# Substitutions in an antibody against an archaeal DUF2110 protein

The target is an archaeal protein of the DUF2110 family, possibly a single domain of it. Its binding site combines a helical surface with a neighboring strand. All structures and binding effects described here are computed, not measured.

Target sequence: MTSNQYVAIAWEGSREESLPLQAILRTEGYVFTVEENEDFISIEVQIENESIRQLRDDVDALLVHFSSLED

Starting antibody Fv: VH: EVQLVQSGAEVKKPGASVKVSCKASGYTFTPDFFYWVRQAPGQGLEWIGEIFPQGGITNFNEKFKSRATLTVDTSTSTAYLELSSLRSEDTAVYYCARGVGLAYWGQGTLVTVSS VL: DIQMTQSPSSLSASVGDRVTITCKASQNIGSRLAWFQQKPGKAPKGLIYSASTLHSGVPSRFSGSGSGTDFTLTISSLQPEDFATYYCQQSDSDSLTFGQGTKVEIK

Here is the predicted structure of the unmutated complex.
Amino acid sequence: MTSNQYVAIAWEGSREESLPLQAILRTEGYVFTVEENEDFISIEVQIENESIRQLRDDVDALLVHFSSLED
Amino acid sequence: EVQLVQSGAEVKKPGASVKVSCKASGYTFTPDFFYWVRQAPGQGLEWIGEIFPQGGITNFNEKFKSRATLTVDTSTSTAYLELSSLRSEDTAVYYCARGVGLAYWGQGTLVTVSS
Amino acid sequence: DIQMTQSPSSLSASVGDRVTITCKASQNIGSRLAWFQQKPGKAPKGLIYSASTLHSGVPSRFSGSGSGTDFTLTISSLQPEDFATYYCQQSDSDSLTFGQGTKVEIK
């Protein structure tokens, strides 16, 4: 049995860009933190993995969400 | 646009090691896995392993696990594959890849192992 | 490891033909299947992920279908630039495995 570890994926952008991302992250059940800085929003998404396949799936799913926001 | 640029061709003798680099650029966001795949002359594609930059989580094809080392320099977005105890059957083009469904591939690095 | 078997190993077809390549997994992999195109002397290029989703910039004559164990790549109207070897690849296990490839020759 391996100990669970988390992997963090960082995003930075404007408040306007961050709002639809935050909504998706909440709806999909991701664990994330939001930090507001002077000129940008910093978001860190935490993914806990028990297997590499699951980590791969979670990373891929998040990347698909990010690309959908660019449309 | 994501681009993966690999180091140049290598010629090695049996028993030596080789280290291939893969520099990623064009990301405006997030680390992703680096995947390593090789292709011997006239053969198909063979997965070697993968690494996630943060935390250095790795996973290997069992065939290579004892001889392969994967690392990432996150400050330069550069992944490295090191393969030791080279044999003639390790002669191949070595590719790095990234993205959903391995969307993006480097140009490949020819490693020739000959006496 | 999950074995991926492609059929046929090679084929010859004319420009304009409908080409179908199959890929069979040794166990149920859901839809965790990708397709790649590789032209001679070039790196592979991703065509399809999740069995049926085209990557951006891939011509619409390419399509993927299937789930479970049986998957198909279809080229609806073969073009001269489609001369290449095609690979399927599963991602349902910790190990990634590729099919052996299907060489498409234009004649």

Antibody residues are marked HC (heavy chain) or LC (light chain) and numbered sequentially along each chain. Unmarked residues belong to the target. Each trial is compared with the reference, the best design so far, which is initially the starting Fv.

## Trial 1: LC D94T

Q: LC Asp94, in CDR-L3, touches Ile52 and hydrogen-bonds to the Arg53 backbone, while its own backbone bonds to Arg56. What does threonine do?

A: Predicted binding is about the same, so the reference stays. Threonine keeps the Ile52 and Arg56 contacts but loses the Arg53 bond, which appears dispensable.

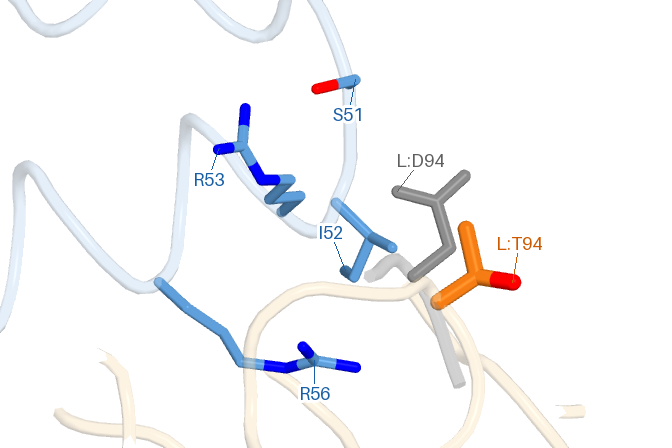
LC D94T near Ile52, Arg53 and Arg56, with the old side chain gray, the new one orange and target residues blue. Each close-up shows one of several predicted models, with close polar atoms joined by dashes; only those that persist from model to model count as bonds in the text.

## Trial 2: HC Y35W

Q: HC Tyr35, in CDR-H1, lies against Arg56. How does a larger ring fare?

A: It is expected to hurt and is dropped. Tryptophan still meets Arg56, but HC Thr30 loses Phe66 and LC Asp94 loses its Arg53 bond. The extra bulk may displace neighboring loops.

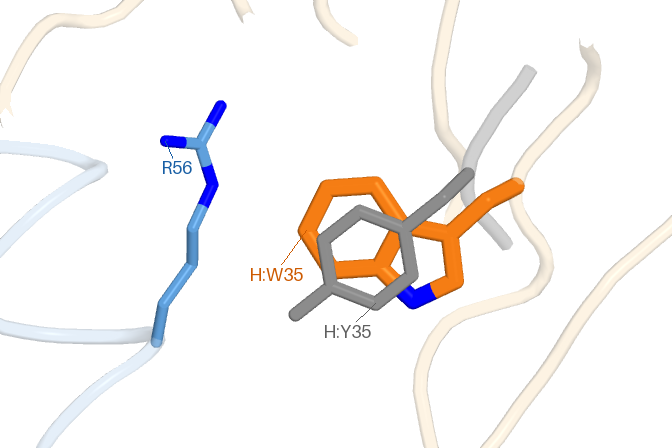
HC Y35W beside Arg56.

## Trial 3: LC R32S

Q: LC Arg32, in CDR-L1, forms a salt bridge with Asp57 and rests against the like-charged Arg53. What follows from shortening it to serine?

A: Little change is expected, and the reference stands. Serine makes no steady contact, so the lost attraction and the relieved repulsion may roughly cancel.

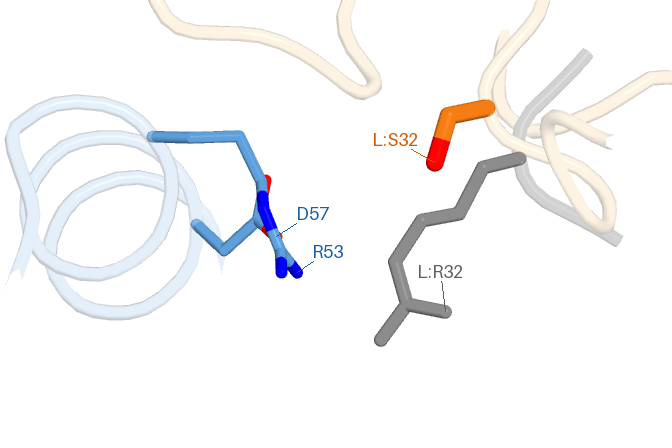
LC R32S near Arg53 and Asp57.

## Trial 4: HC Q54S

Q: HC Gln54, in CDR-H2, grazes Ala8 on the strand. Does serine make a difference?

A: The prediction hardly moves, so glutamine stays. Serine hydrogen-bonds to the Ala8 backbone, but such a bond may merely replace one with water.

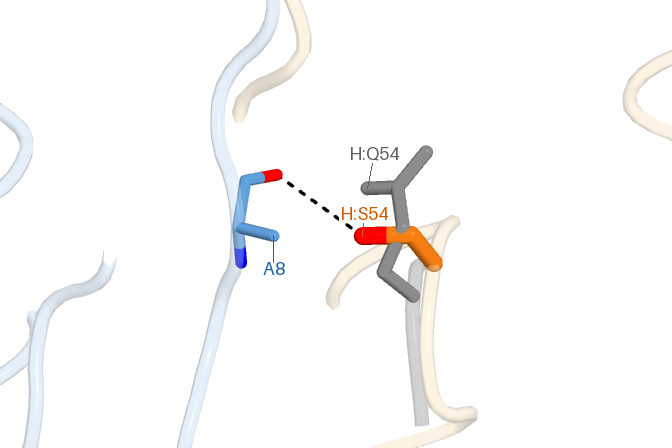
HC Q54S beside Ala8.

## Trial 5: HC P31F

Q: HC Pro31, in CDR-H1, only brushes Ala8. What happens with phenylalanine?

A: The substitution is expected to help and enters the reference. The ring packs against Ile9, Val59, Leu63 and Phe66, and HC Phe29 gains Leu63. Covering this hydrophobic patch between strand and helix probably outweighs the contacts lost by HC Thr30 and LC Arg32.

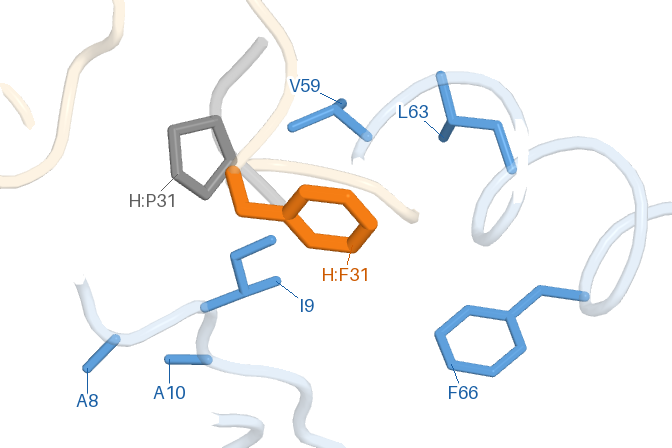
HC P31F among Ala8, Ile9, Val59, Leu63 and Phe66.

## Trial 6: HC Q54I and LC D92Y

Q: HC Gln54 lightly touches Ala8, Ile9 and Ala10. LC Asp92, in CDR-L3, holds Arg53 through a salt bridge and a backbone hydrogen bond. How do isoleucine and tyrosine, respectively, compare?

A: Together they are expected to hurt, and neither is kept. HC Ile54 only skims Ala8, LC Tyr92 only skims Arg53, and LC Ser91 loses its bond to Arg56. Trading polar bonds for little packing may explain this, though neither substitution is tested alone.

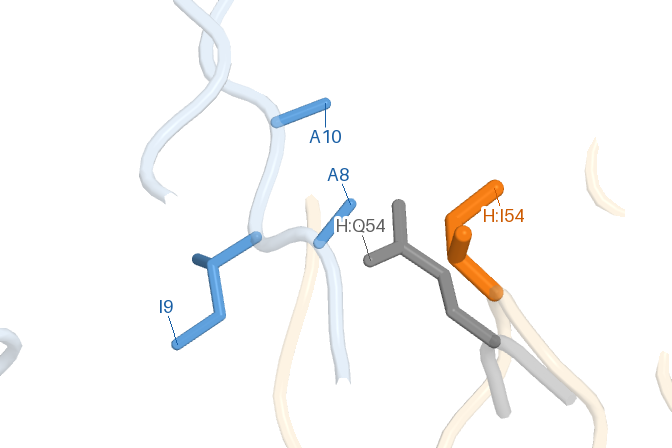
HC Q54I beside Ala8, Ile9 and Ala10.

## Trial 7: HC D32I

Q: HC Asp32, in CDR-H1, touches Leu63 and sits near the like-charged Asp60. What does an uncharged isoleucine change?

A: Expected binding stays level, and the reference is unchanged. Isoleucine removes the repulsion and packs on Val59 and Leu63, while HC Thr30 bonds to the Ala10 backbone. However, HC Phe31 loses Ile9, Val59 and Leu63, which may offset those gains.

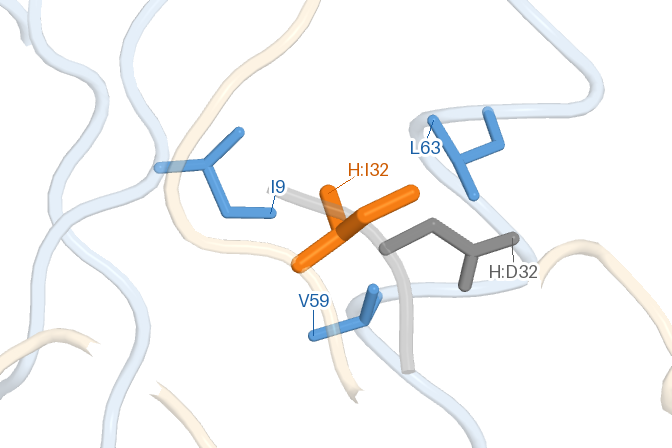
HC D32I near Ile9, Val59 and Leu63.

## Trial 8: HC F52L and LC R32Y

Q: HC Phe52, in CDR-H2, contacts Val7, Ile9, Leu55 and Val59. LC Arg32 pairs with Asp57 close to Arg53. What if they become leucine and tyrosine, respectively?

A: This pair is expected to help, and both join the reference. HC Leu52 keeps only Val59, while LC Tyr32 packs on Arg53 and Asp57 and hydrogen-bonds to Asp57. HC Thr28 gains Glu70, HC Phe29 gains Leu21 and HC Phe31 gains Leu62, although some Ile52 contacts go. CDR-H1 may be settling more snugly, but the credit cannot be assigned to either substitution.

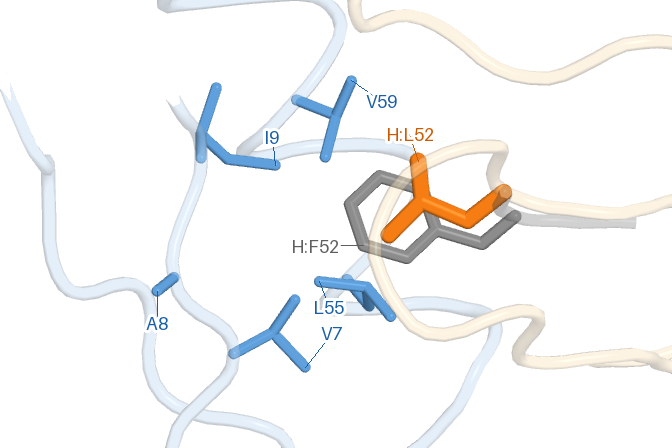
HC F52L near Val7, Ile9, Leu55 and Val59.

## Trial 9: HC F33A

Q: HC Phe33, in CDR-H1, lies on Leu55, Arg56 and Val59 of the helix. What is the effect of alanine?

A: It is expected to hurt badly, so phenylalanine stays. Alanine has no steady contact, and HC Phe31 loses Val59 and Leu62 as the loop gains strand contacts. The ring probably anchors CDR-H1 on the helix.

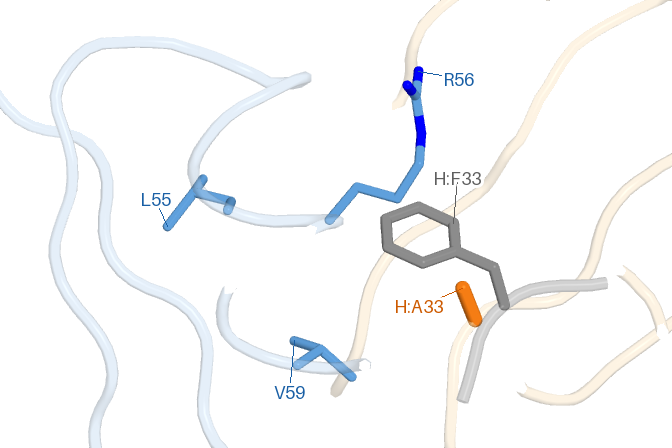
HC F33A facing Leu55, Arg56 and Val59.

## Trial 10: LC S91D

Q: LC Ser91, in CDR-L3, bonds to Arg56 through its backbone. Does a negative charge here matter?

A: No clear effect is predicted, and serine is retained. Aspartate keeps the backbone bond without forming a salt bridge, suggesting that the main chain does the work.

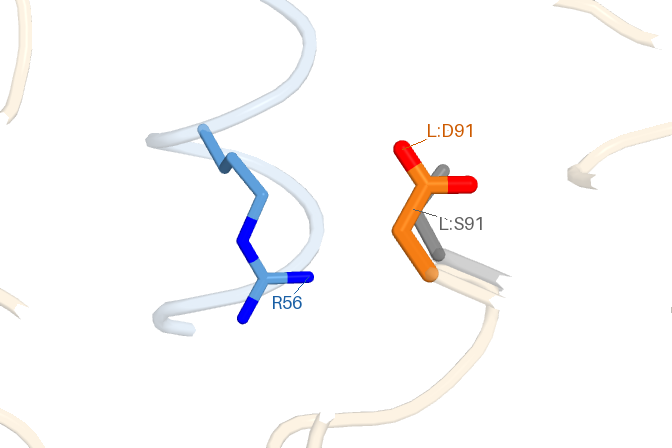
LC S91D beside Arg56.

## Trial 11: HC F29L and HC F31W

Q: In CDR-H1, HC Phe29 touches Trp11, Leu21, Leu63 and Phe66, while HC Phe31 touches Ile9, Val59, Leu62, Leu63 and Phe66. What comes of shrinking the first and enlarging the second?

A: The combination is expected to hurt and is discarded. HC Leu29 retains only Phe66, and HC Trp31 gains Trp11 but loses Val59 and Leu63. Poorer coverage of the helix is a plausible cause despite new CDR-H2 contacts, though the two effects cannot be separated.

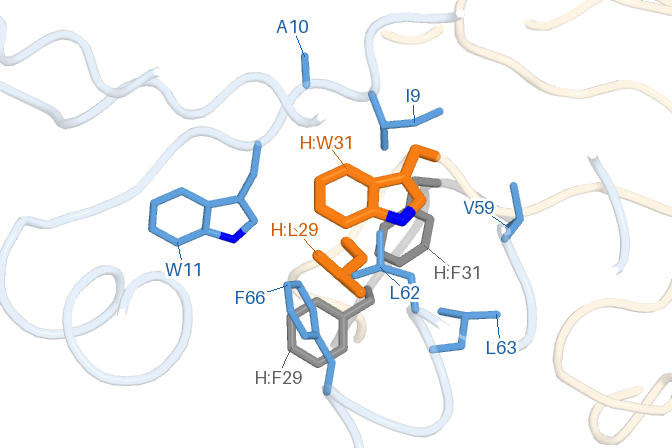
HC F29L and HC F31W near Ile9, Trp11, Val59, Leu62, Leu63 and Phe66.

## Trial 12: HC G55S

Q: HC Gly55, in CDR-H2, has no steady target contact. What does adding a serine side chain do?

A: It is expected to help, and this design becomes the reference. Serine itself just grazes Val7, but HC Leu52 gains Leu55 and HC Gln54 bonds to the Ala10 backbone. The benefit may be indirect, with a less flexible loop positioning its neighbors better.

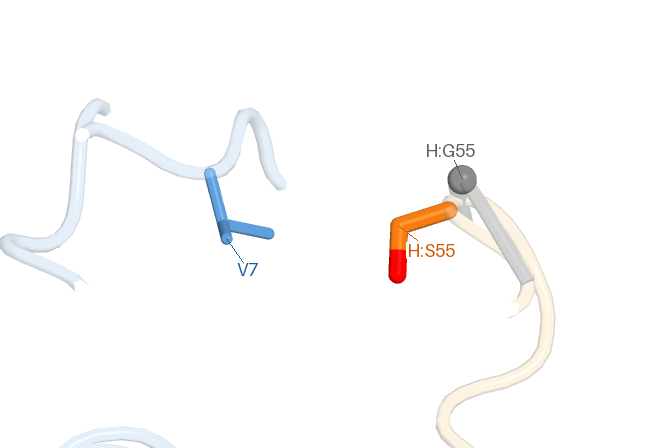
HC G55S beside Val7.

## Trial 13: HC F31V and HC V100K

Q: HC Phe31 spans the patch from Ile9 to Phe66, and HC Val100, in CDR-H3, touches Asp60 and Leu63. How do valine and lysine, respectively, perform?

A: They are expected to hurt greatly, and the reference holds. HC Val31 misses Val59 and Leu62, while HC Lys100 loses Leu63 and touches Asp60 without a salt bridge. Both reduce hydrophobic packing, so either or both could be responsible.

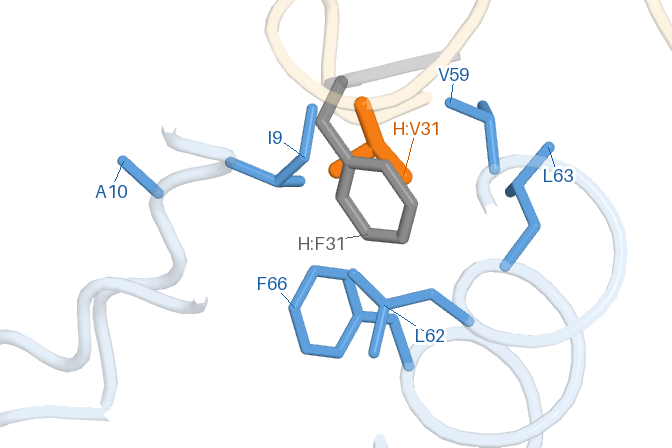
HC F31V near Ile9, Val59, Leu62, Leu63 and Phe66.

## Trial 14: LC Y32S

Q: LC Tyr32 packs on Arg53 and Asp57 and hydrogen-bonds to the latter. What happens with serine?

A: Binding is predicted to be much the same, so tyrosine remains. Serine has no steady contact, and LC Asp92 also loses its bonds to Arg53. This edge seems to contribute little, hinting that HC F52L mattered more in trial 8.

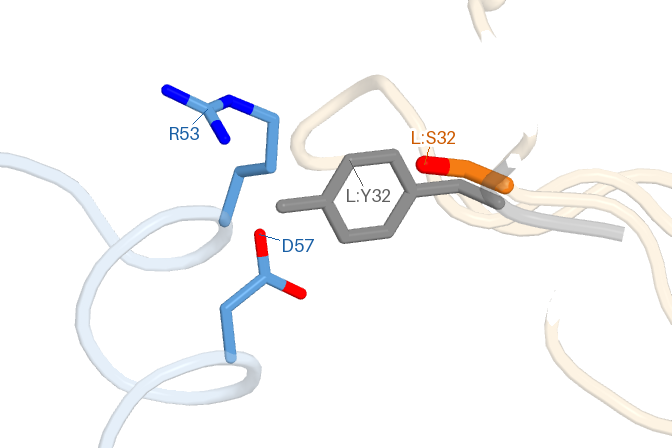
LC Y32S near Arg53 and Asp57.

## Trial 15: HC G101S

Q: HC Gly101, in CDR-H3, makes no lasting contact with the target. How does serine fare here?

A: The expected effect is neutral, and glycine stays. The serine backbone hydrogen-bonds to Asp60, perhaps repaying only the cost of displacing water.

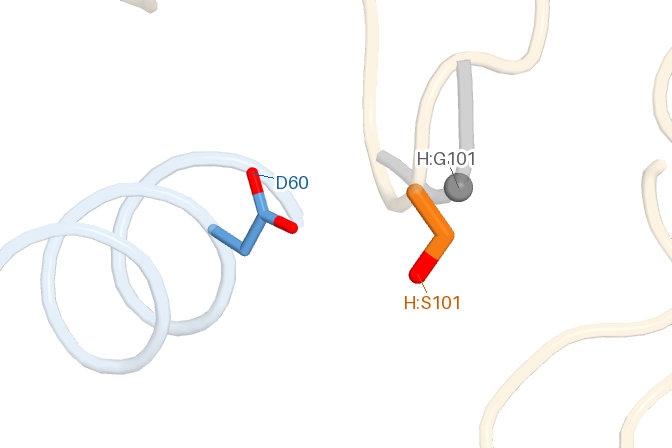
HC G101S beside Asp60.

## Trial 16: LC S93R

Q: LC Ser93, in CDR-L3, makes a backbone hydrogen bond to Arg56. What does a long, positive side chain do?

A: It is expected neither to help nor to hurt, and is not adopted. Arginine keeps the same bond and adds no contact, again suggesting a role for the backbone.

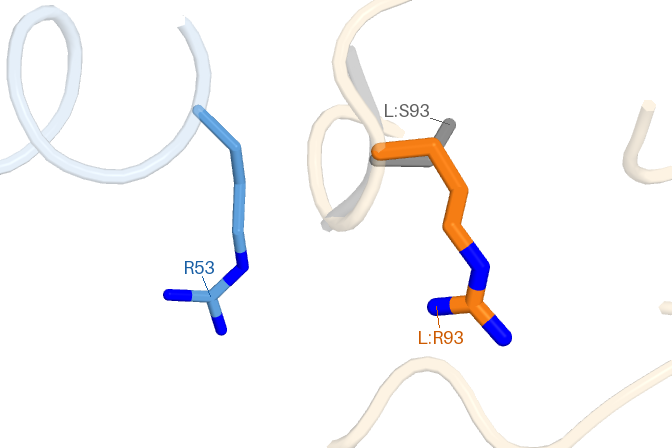
LC S93R near Arg53.

## Trial 17: HC F29Y

Q: HC Phe29 sits against Trp11, Leu21, Leu63 and Phe66. Does adding a hydroxyl alter things?

A: Predicted binding is essentially unchanged, leaving the reference in place. Tyrosine keeps the same partners, so either ring appears to fit.

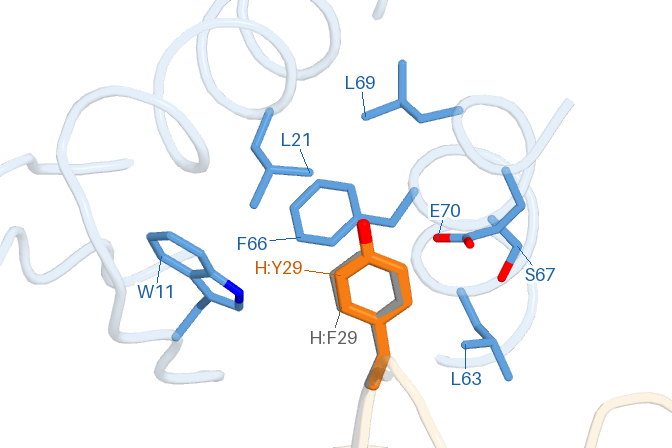
HC F29Y among Trp11, Leu21, Leu63 and Phe66.

## Trial 18: LC Y32K

Q: LC Tyr32 lies across Arg53 and Asp57, bonding to the aspartate. What does lysine bring?

A: No appreciable change is expected, and tyrosine is kept. Lysine forms a salt bridge with Asp57 but sits near the positive Arg53, which loses its bonds to LC Asp92. As with serine, the position seems tolerant.

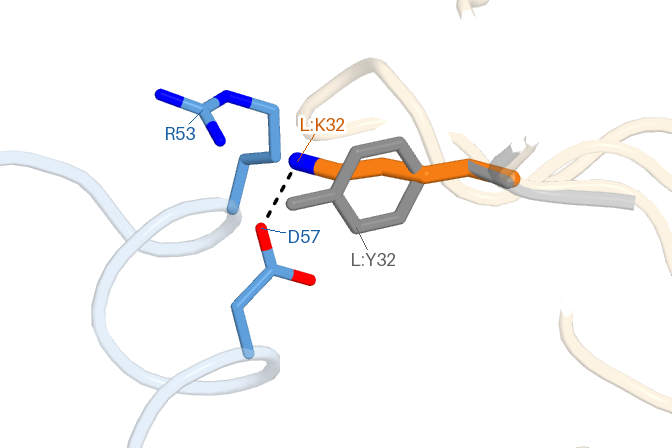
LC Y32K near Arg53 and Asp57.

## The final design

The best design comes from trial 12 and carries HC P31F, HC F52L, HC G55S and LC R32Y. It is predicted to bind far better than the starting Fv, with a confidently modelled interface.

Final Fv: VH: EVQLVQSGAEVKKPGASVKVSCKASGYTFTFDFFYWVRQAPGQGLEWIGEILPQSGITNFNEKFKSRATLTVDTSTSTAYLELSSLRSEDTAVYYCARGVGLAYWGQGTLVTVSS VL: DIQMTQSPSSLSASVGDRVTITCKASQNIGSYLAWFQQKPGKAPKGLIYSASTLHSGVPSRFSGSGSGTDFTLTISSLQPEDFATYYCQQSDSDSLTFGQGTKVEIK

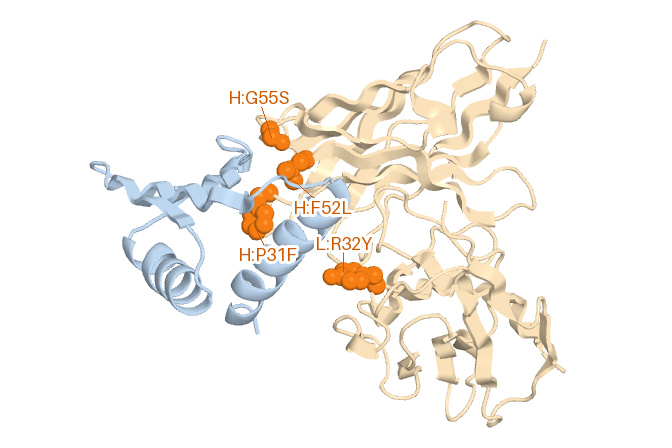
The final complex, with the target pale blue, the antibody pale orange and side chains that differ from the start as orange spheres.

## What this target wants from a binder

The predictions favor aromatic CDR-H1 side chains on the hydrophobic surface between helix and strand. Phenylalanine suits HC 33, over Leu55, Arg56 and Val59, and HC 31, over Ile9, Val59, Leu62, Leu63 and Phe66. Either phenylalanine or tyrosine suits HC 29. The favored design also has HC Leu52 and HC Val100 against the helix, and HC Ser55 apparently supporting CDR-H2.

Arg56 is the modelled polar center, held by a salt bridge from HC Glu50, packing from HC Tyr35 and LC Leu96, and backbone bonds from LC 91, 93 and 94. Those last positions tolerate the side chains tried, as does LC 32.

The predictions argue against alanine at HC 33, tryptophan at HC 35, and the paired substitutions that thin the packing around Val59 and Leu63. They also disfavor HC Q54I combined with LC D92Y. An extra hydrogen bond or salt bridge at the edge is not, by itself, expected to strengthen binding.